A minibinder for an aldehyde-activating protein

The starting design is a 63-residue minibinder that lays a long loop, flanked by its second and third helices, across an aldehyde-activating protein from Dyella japonica.

Target, possibly one domain of the protein: MPEITKETLRCDCGAIVMKVSGEPVARAVCHCNACRDLYGSSLLMATAWMPEQVEHHGDSAALLDYAHPVRDMHRYSCRRCGELVHGRNRLGMIVIPNARFARHHDGWLPERLMPTMHLFYASRVFDVVDDLPKYLEGWDGPLYT

Starting design: MSEEELEKKKKLIRRALRKGSKILRELFKNEDTGFLPEPNPEAAIEVLAKHFKDVSEEELLKN

Co-folded model of the target and the binder:
């Protein structure tokens, strides 16, 4: 009966609860230094969502908003368990690391969430071999060949 | 922003994209921008229109 995909994501301790509706508006692997530094990972495989697609239903006092002092980016984590649950980019979109979804799918990432491209590949810290287009900078190019 | 204002700004963004707008090219290269909607032209246009709501037509169309 339901026509719109809905998923509920929880942080490790359960204090943060997010309900995510519909399809992501972007899917990518970002190699930029900003994502590496802010998210604390070698690269960021994530999905982007409009704010109205993501509802917070858990303990609002548990959500820690870190506004980067220089970059126009935010990181959100759970004050209780420390888990990073999502970011917010310069355009105001909600960026959810794919690991948040994979945990609720027995470690598999659903195909509808799989990345379609690499961004800022010029800043990569290792090569990735796949068939996806690899943009050296933003998604308008140029392409790595 | 009103629906009428949003539609007017969306038209301006479409023109700016066609003309190779400098401010848009610079936005796309900024790491803080990060993920932009994939080629869903309406979602991308709407996001950009909201982001640039207070930027003049002159600035957006500048090459």
């Amino acid at each position: 009966m339901p026509e719109i995909t809905k998923e509920t994501l929880r942080c490790d301790c359960g204090a943060i609860v997010m309900k995510v509706s519909g399809e992501p508006v972007a899917r990518a692997v970002c190699h930029c230094n900003a994502c590496r530094d802010l998210y604390g990972s070698s690269l960021l495989m994530a999905t982007a969502w409009m704010p109205e697609q993501v509802e917070h239903h858990g303990d609002s006092a548990a959500l820690l908003d870190y506004a980067h002092p220089v970059r126009d980016m935010h990181r959100y984590s759970c004050r209780r368990c420390g888990e990073l649950v999502h970011g917010r980019n310069r355009l105001g979109m909600i960026v959810i690391p794919n690991a948040r979804f994979a945990r609720h799918h027995d470690g598999w990432l659903p195909e509808r969430l799989m990345p379609t491209m690499h961004l800022f590949y010029a800043s990569r810290v290792f090569d990735v071999v796949d068939d996806l287009p690899k943009y050296l900078e933003g998604w308008d190019g140029p392409l790595y060949t | 922003m009103s629906e009428e204002e949003l539609e007017k700004k969306k038209k301006l963004i479409r023109r700016a994209l066609r003309k190779g707008s400098k401010i848009l090219r610079e936005l796309f290269k900024n790491e803080d921008t990060g993920f932009l909607p994939e080629p869903n032209p309406e979602a991308a246009i709407e996001v950009l229109a909201k982001h640039f709501k207070d930027v003049s037509e002159e600035e957006l169309l500048k090459n």

The binder's loop runs from E31 and D32, beside the target's R71, to F35 and P37, which rest on target strands. All structures and binding changes here are computed by a model, not measured. Each round makes one replacement in the working design, the best so far.

Q: The binder's loop residue P41 has no steady target contact. With P to S at position 41, is binding predicted to be tighter?

A: Yes, tighter, and S41 is carried forward. Serine makes no steady contact either, but the binder's P39 now meets target W139 and its F35 reaches V95, while its E31 trades a salt bridge with R71 for a hydrogen bond to S123. A more flexible loop may settle better.

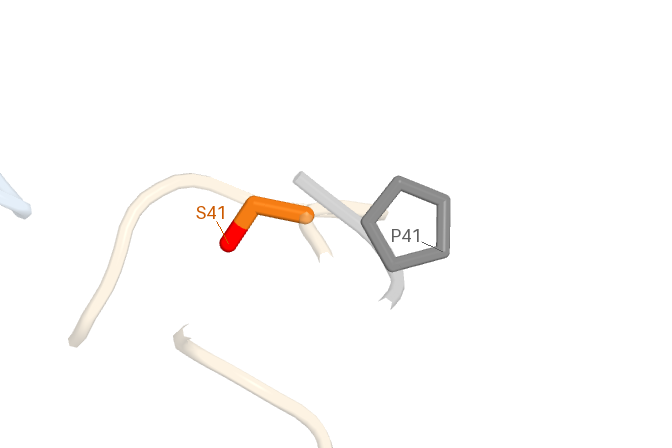
P to S at position 41, with no target residue near enough to draw; close-ups show old side chains in gray, new ones in orange and target residues in blue. In every panel, a dashed line is a polar contact in that particular model; some don't hold up in repeat predictions, and the text doesn't count them.

Q: K29, in the binder's second helix, forms a salt bridge with target D140. After K to W at position 29, how well should the design bind?

A: Probably less well, so K29 stays. Tryptophan lies against the target's E137, G138 and G141 and hydrogen-bonds to the W139 backbone. This acidic loop may suit a positive side chain better.

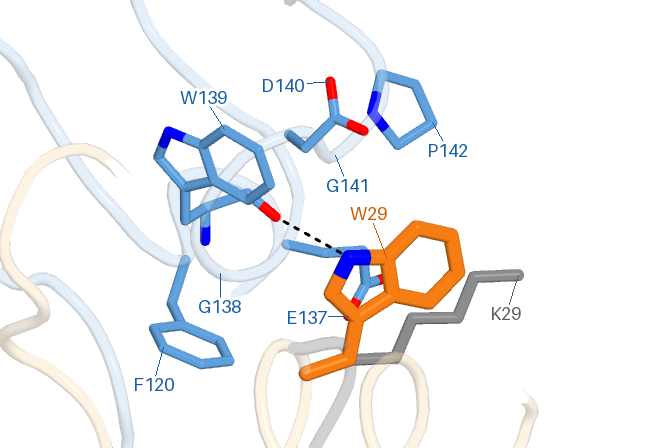
K to W at position 29, beside target residues E137 to P142.

Q: A44, in the binder's third helix, grazes target W139. Is A to G at position 44 predicted to raise, lower or preserve binding?

A: It raises predicted binding, and G44 is kept. Glycine has no steady target contact, though the binder's E31 switches back from target S123 to R71. The contacts do not clearly explain the gain.

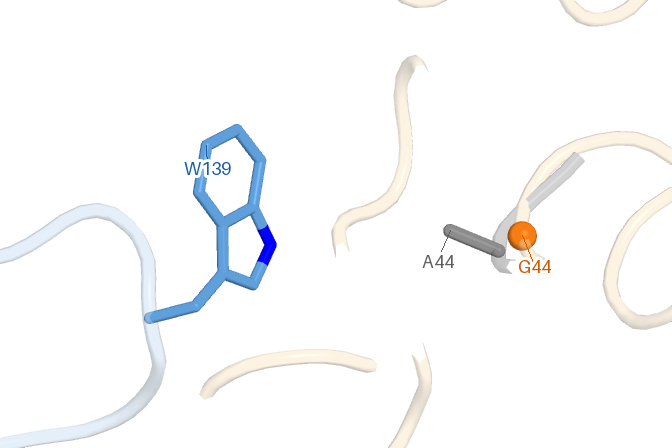
A to G at position 44, near target W139.

Q: The binder's neighboring A43 only brushes target V25. How does A to L at position 43 compare with the working design?

A: It probably outperforms it, and L43 is adopted. Leucine packs against the target's V25 and M50, likely covering a hydrophobic patch that alanine is too short to fill. The binder's E46 also no longer sits close to the like-charged target E52.

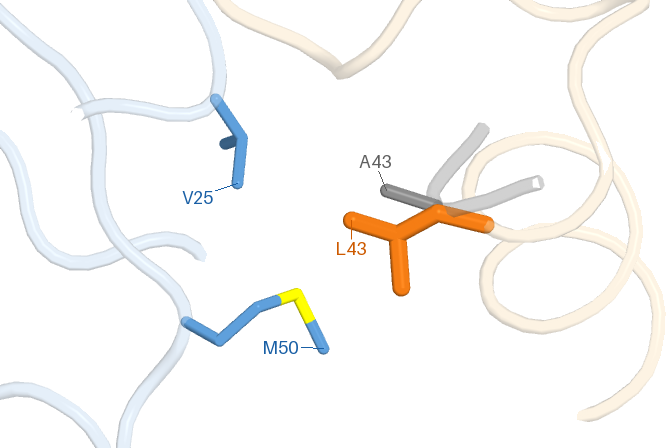
A to L at position 43, with target V25 and M50.

Q: The binder's loop residue G34 lightly touches target N89, L119 and F120. Would G to R at position 34 make predicted binding better or worse?

A: Far worse, so G34 stays. The model cannot place this binder with confidence. There may be too little room here for a long, charged side chain.

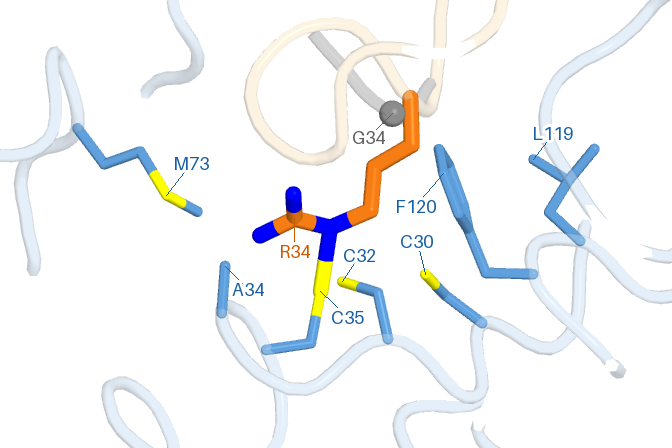
G to R at position 34, among target C30, C32, L119 and F120.

Q: F28, in the binder's second helix, rests on target W139 and D140. Is predicted binding lost with F to V at position 28?

A: Yes, it declines, and F28 remains. Valine touches both residues and also G138, but its small, branched side chain probably fits this surface less well than a flat phenyl ring.

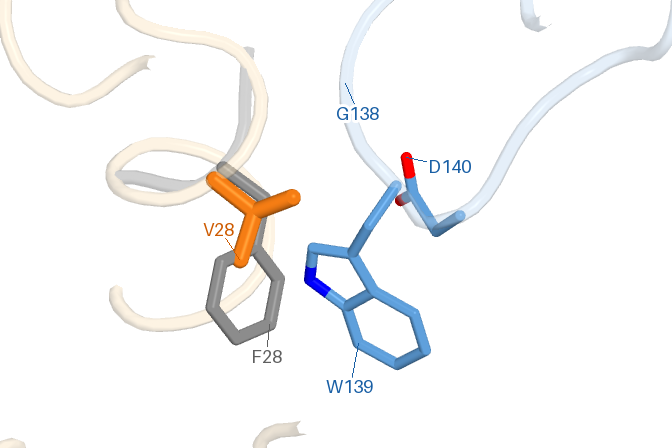
F to V at position 28, with target G138, W139 and D140.

Q: The binder's loop residue N40 makes slight contact with target W139. With N to E at position 40, is tighter binding expected?

A: No, much weaker, and N40 is retained. Glutamate finds no steady partner, and the binder's E31 loses its salt bridge to target R71. So large a drop is hard to explain from these contacts.

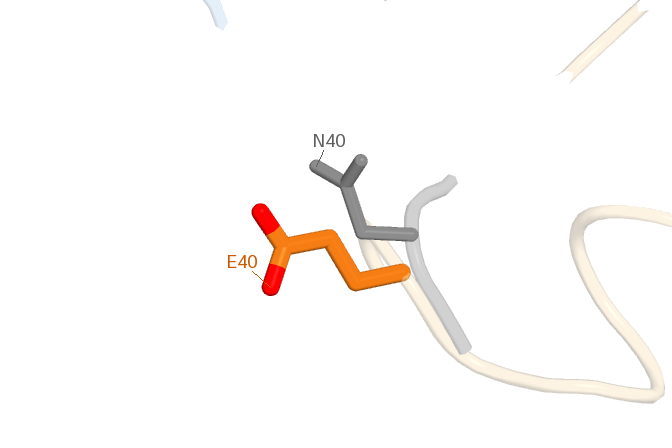
N to E at position 40, with the old binder laid onto the new pose and no target residue near enough to draw.

Q: The binder's E31 packs against target C32 and F120, hydrogen-bonds to the N33 and A34 backbone, and pairs with R71. After E to Y at position 31, how well should the design bind?

A: Probably far less well, so E31 stays. Tyrosine touches the target's C32, A34, R71 and M73 but makes none of those polar bonds, and the binder's D32 loses its own bridge to R71. Packing apparently cannot replace this polar network.

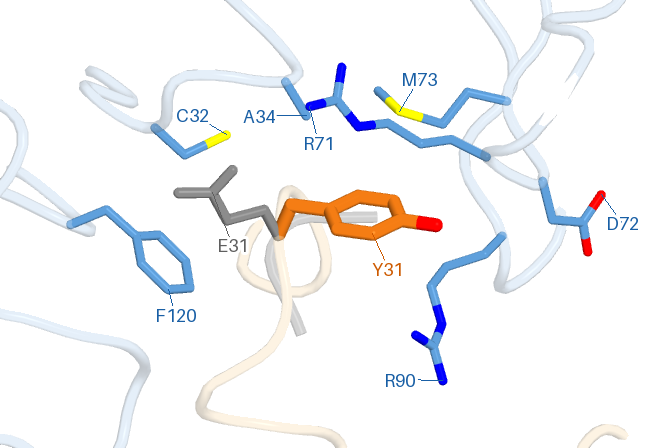
E to Y at position 31, with target C32, A34, R71 and M73.

Q: The binder's D32 nestles among target R71, D72, M73 and R90, forming a salt bridge with R71 and hydrogen bonds to the D72 and R90 backbones. Should D to W at position 32 raise, lower or preserve binding?

A: It lowers predicted binding, and D32 is kept. Tryptophan holds the backbone bond to R90 and adds contact with target V70, but the D72 bond and both of the binder's bridges to R71 disappear. A site flanked by arginines likely prefers an acid.

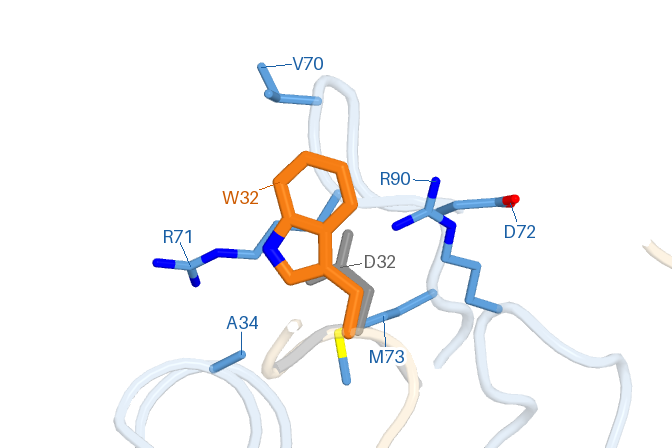
D to W at position 32, with target V70, R71, M73 and R90.

Q: The binder's loop residue P37 sits on target V25 and M93. How does P to A at position 37 measure up against the working design?

A: It probably underperforms by a wide margin, so P37 stays. Alanine keeps only V25, and the binder's L43 and H51 lose target M50 and R90, respectively. Proline may both fill this spot and position the following helix.

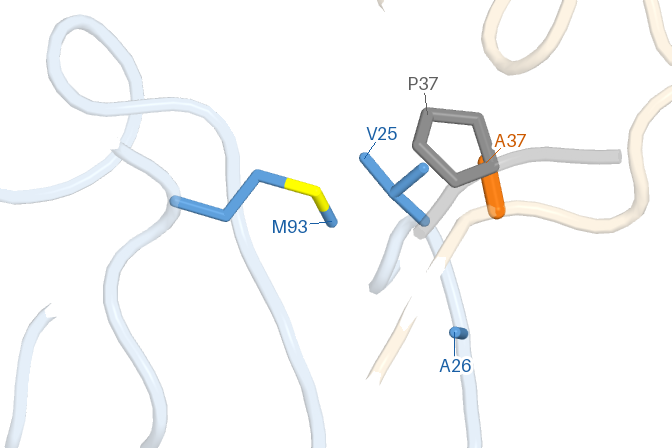
P to A at position 37, with target V25, A26 and M93.

Q: H51, in the binder's third helix, leans on target R90 and L91. Would H to Y at position 51 improve or worsen predicted binding?

A: Neither, to any clear degree, and H51 remains. Tyrosine meets the same residues, while the binder's D32 gains a salt bridge to R90. Either ring seems adequate here.

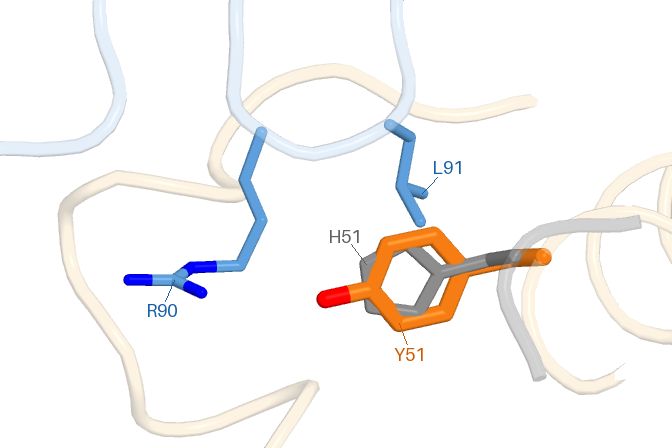
H to Y at position 51, with target R90 and L91.

Q: The binder's K29 now lies against target E137. Is predicted binding lost with K to P at position 29?

A: Yes, it falls sharply, so K29 stays. No reliable bound arrangement emerges. Like tryptophan, proline removes the positive charge, and it may also distort the helix because it lacks a backbone NH.

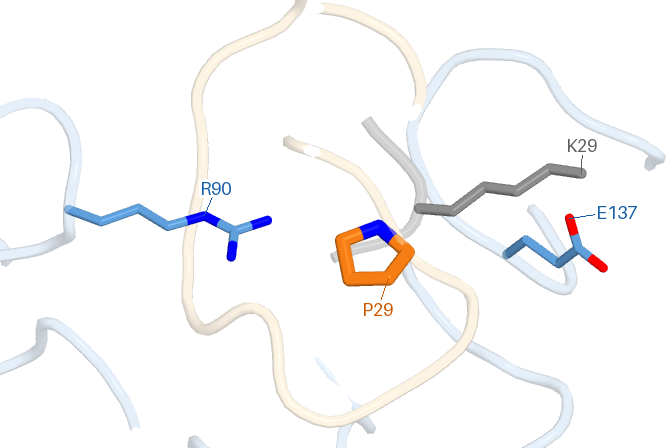
K to P at position 29, with target R90 and E137.

Q: The binder's E31 links target R71 with the N33 and A34 backbone. With E to N at position 31, is the design predicted to bind more tightly?

A: No, far less tightly, and E31 is retained. Asparagine hydrogen-bonds to the target's N33 backbone and S123, but the A34 bond and R71 bridge go, and the binder's D32 loses its hold on D72. Since the first round gives up that bridge yet improves, the wider network probably matters more than the bridge alone.

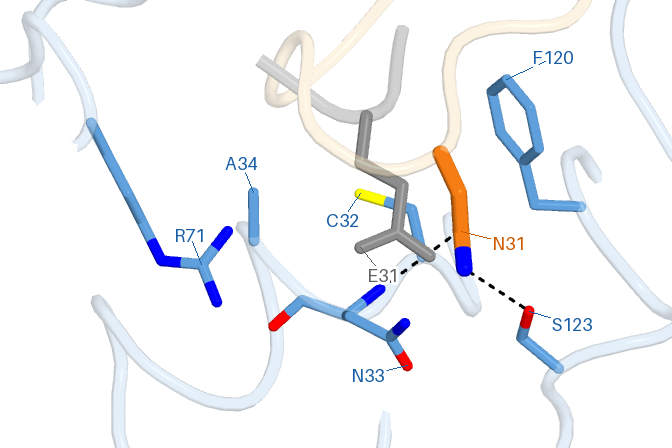
E to N at position 31, with target N33, A34, R71 and S123.

Q: The binder's G34 just skims target N89, L119 and F120. After G to T at position 34, how well should the design bind?

A: Probably less well, so G34 stays. Threonine packs against target C30 and F120, and its backbone bonds to N89. However, the binder's T33 loses its own N89 bond, and its D32 swaps R71 for R90 as a salt-bridge partner. Even a small side chain seems to displace the loop.

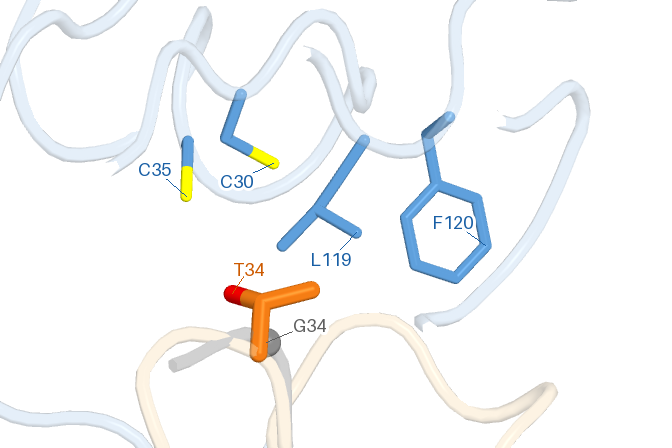
G to T at position 34, with target C30, C35, L119 and F120.

Q: The binder's P37 lies across target V25 and M93. Is P to F at position 37 expected to raise, lower or preserve binding?

A: It lowers predicted binding greatly, and P37 is kept. Phenylalanine leaves both residues for target W139, and the binder's L43 and H51 lose the same contacts as with alanine. Proline's shape appears to matter more than hydrophobic bulk.

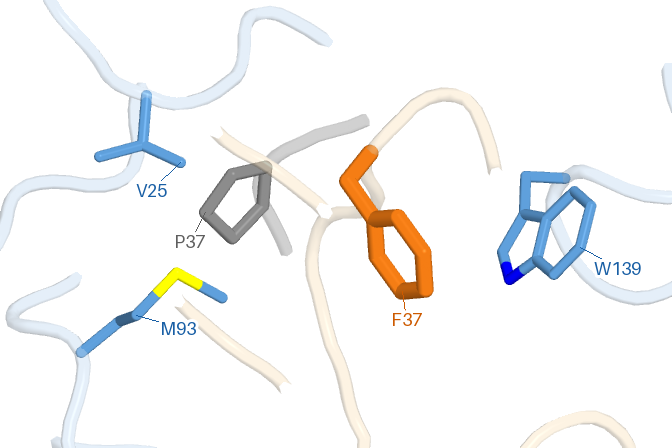
P to F at position 37, with target V25, M93 and W139.

Q: The binder's loop residue T33 touches target L91 and hydrogen-bonds through its backbone to N89. How does T to H at position 33 compare with the working design?

A: It probably performs far worse, so T33 remains. Histidine contacts target R90 and L91, but the N89 bond is gone and the binder's D32 no longer packs against D72. The larger ring may push the backbone out of position.

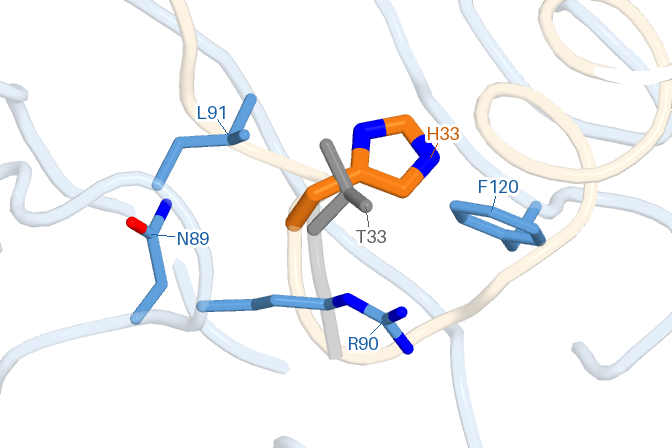
T to H at position 33, with target N89, R90 and L91.

Q: The binder's F28 covers target W139 and D140. Would F to Y at position 28 make predicted binding better or worse?

A: Much worse, and F28 stays. Tyrosine keeps only W139, while the binder's E31 loses target R71 and its D32 loses D72. The added hydroxyl may shift the helix and adjoining loop, which together with the valine result suggests a close fit to phenylalanine.

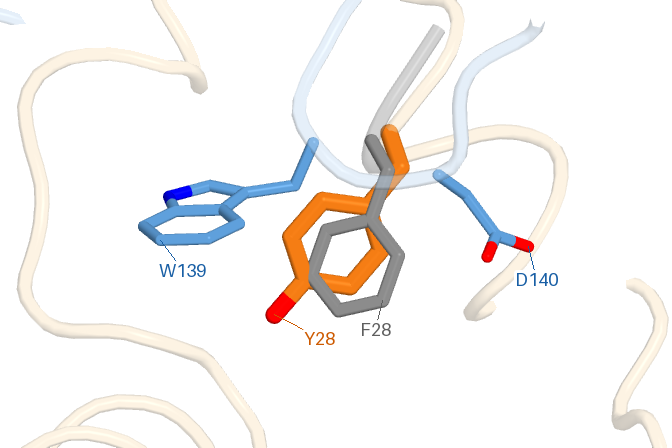
F to Y at position 28, with target W139 and D140.

Q: The binder's P37 contacts the hydrophobic target residues V25 and M93. Is predicted binding lost with P to R at position 37?

A: Yes, it drops steeply, so P37 is retained. The model finds no trustworthy placement. Arginine, like alanine and phenylalanine, lacks proline's backbone constraint, and its charge likely suits this patch poorly.

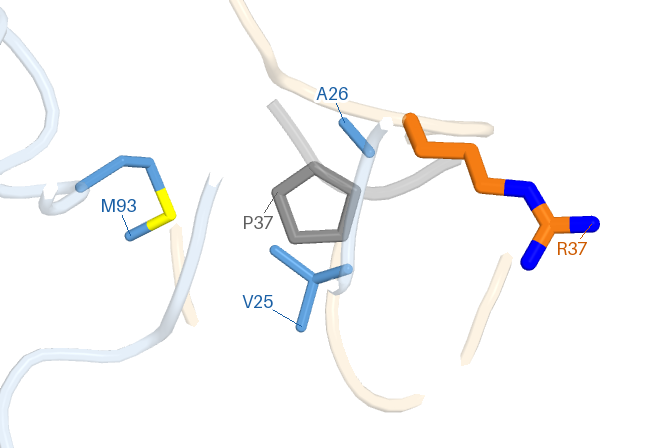
P to R at position 37, with the variant laid onto the earlier pose beside target V25, A26 and M93.

Q: The binder's G34 sits lightly against target N89, L119 and F120. With G to F at position 34, is tighter binding predicted?

A: No, far weaker, and G34 stays. Phenylalanine touches target C30, C35, L44, M73 and F120 and bonds to N89 through its backbone, but the binder's T33 and F35 both lose their N89 bonds. As with threonine, new packing seems to come at the expense of the loop's fit.

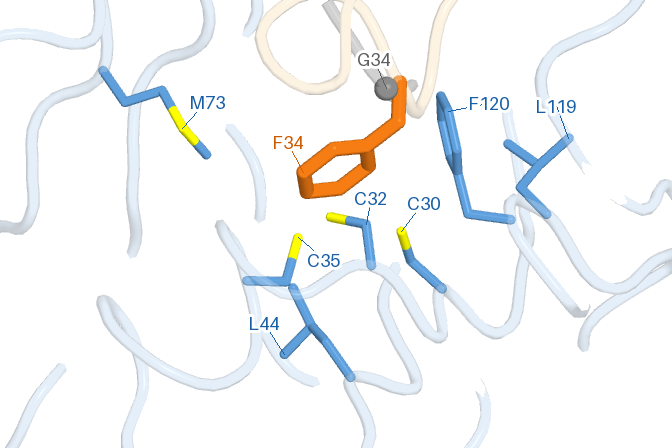
G to F at position 34, with target C30, C35, L44, M73 and F120.

The best design overall carries P to S at position 41, A to L at position 43 and A to G at position 44. Its predicted binding is far better than the starting design's, and its interface is modelled with confidence.

Final design: MSEEELEKKKKLIRRALRKGSKILRELFKNEDTGFLPEPNSELGIEVLAKHFKDVSEEELLKN

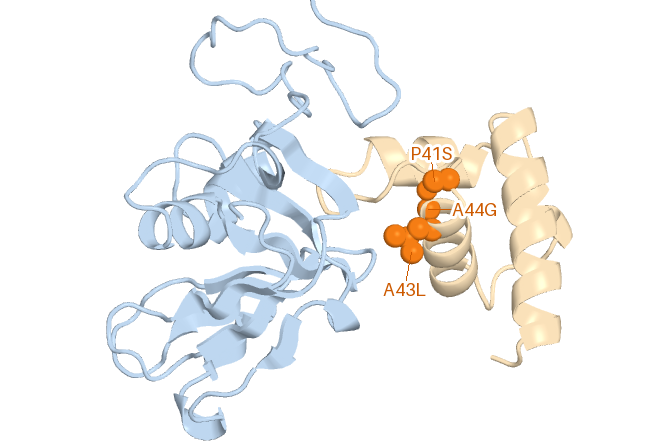
The final complex, with the target in pale blue, the binder in pale orange and side chains that differ from the start as orange spheres.

The predictions favor a binder whose central loop keeps its shape and polar bonds. They favor acids at 31 and 32 facing the target's R71 and nearby backbone, threonine at 33 with its backbone bonded to N89, glycine at 34, and proline at 37 on V25 and M93. The binder's F35 and V47 make hydrophobic contacts too, though neither is varied.

Around the loop, the predictions favor phenylalanine at 28 against the target's W139 and D140, lysine at 29 beside that acidic stretch, and leucine at 43 on V25 and M50. Serine at 41 and glycine at 44 appear to help indirectly, and position 51 accepts histidine or tyrosine. They argue against proline at 29, glutamate at 40, and bulky side chains at 31 to 34, where added packing tends to cost the loop its hydrogen bonds.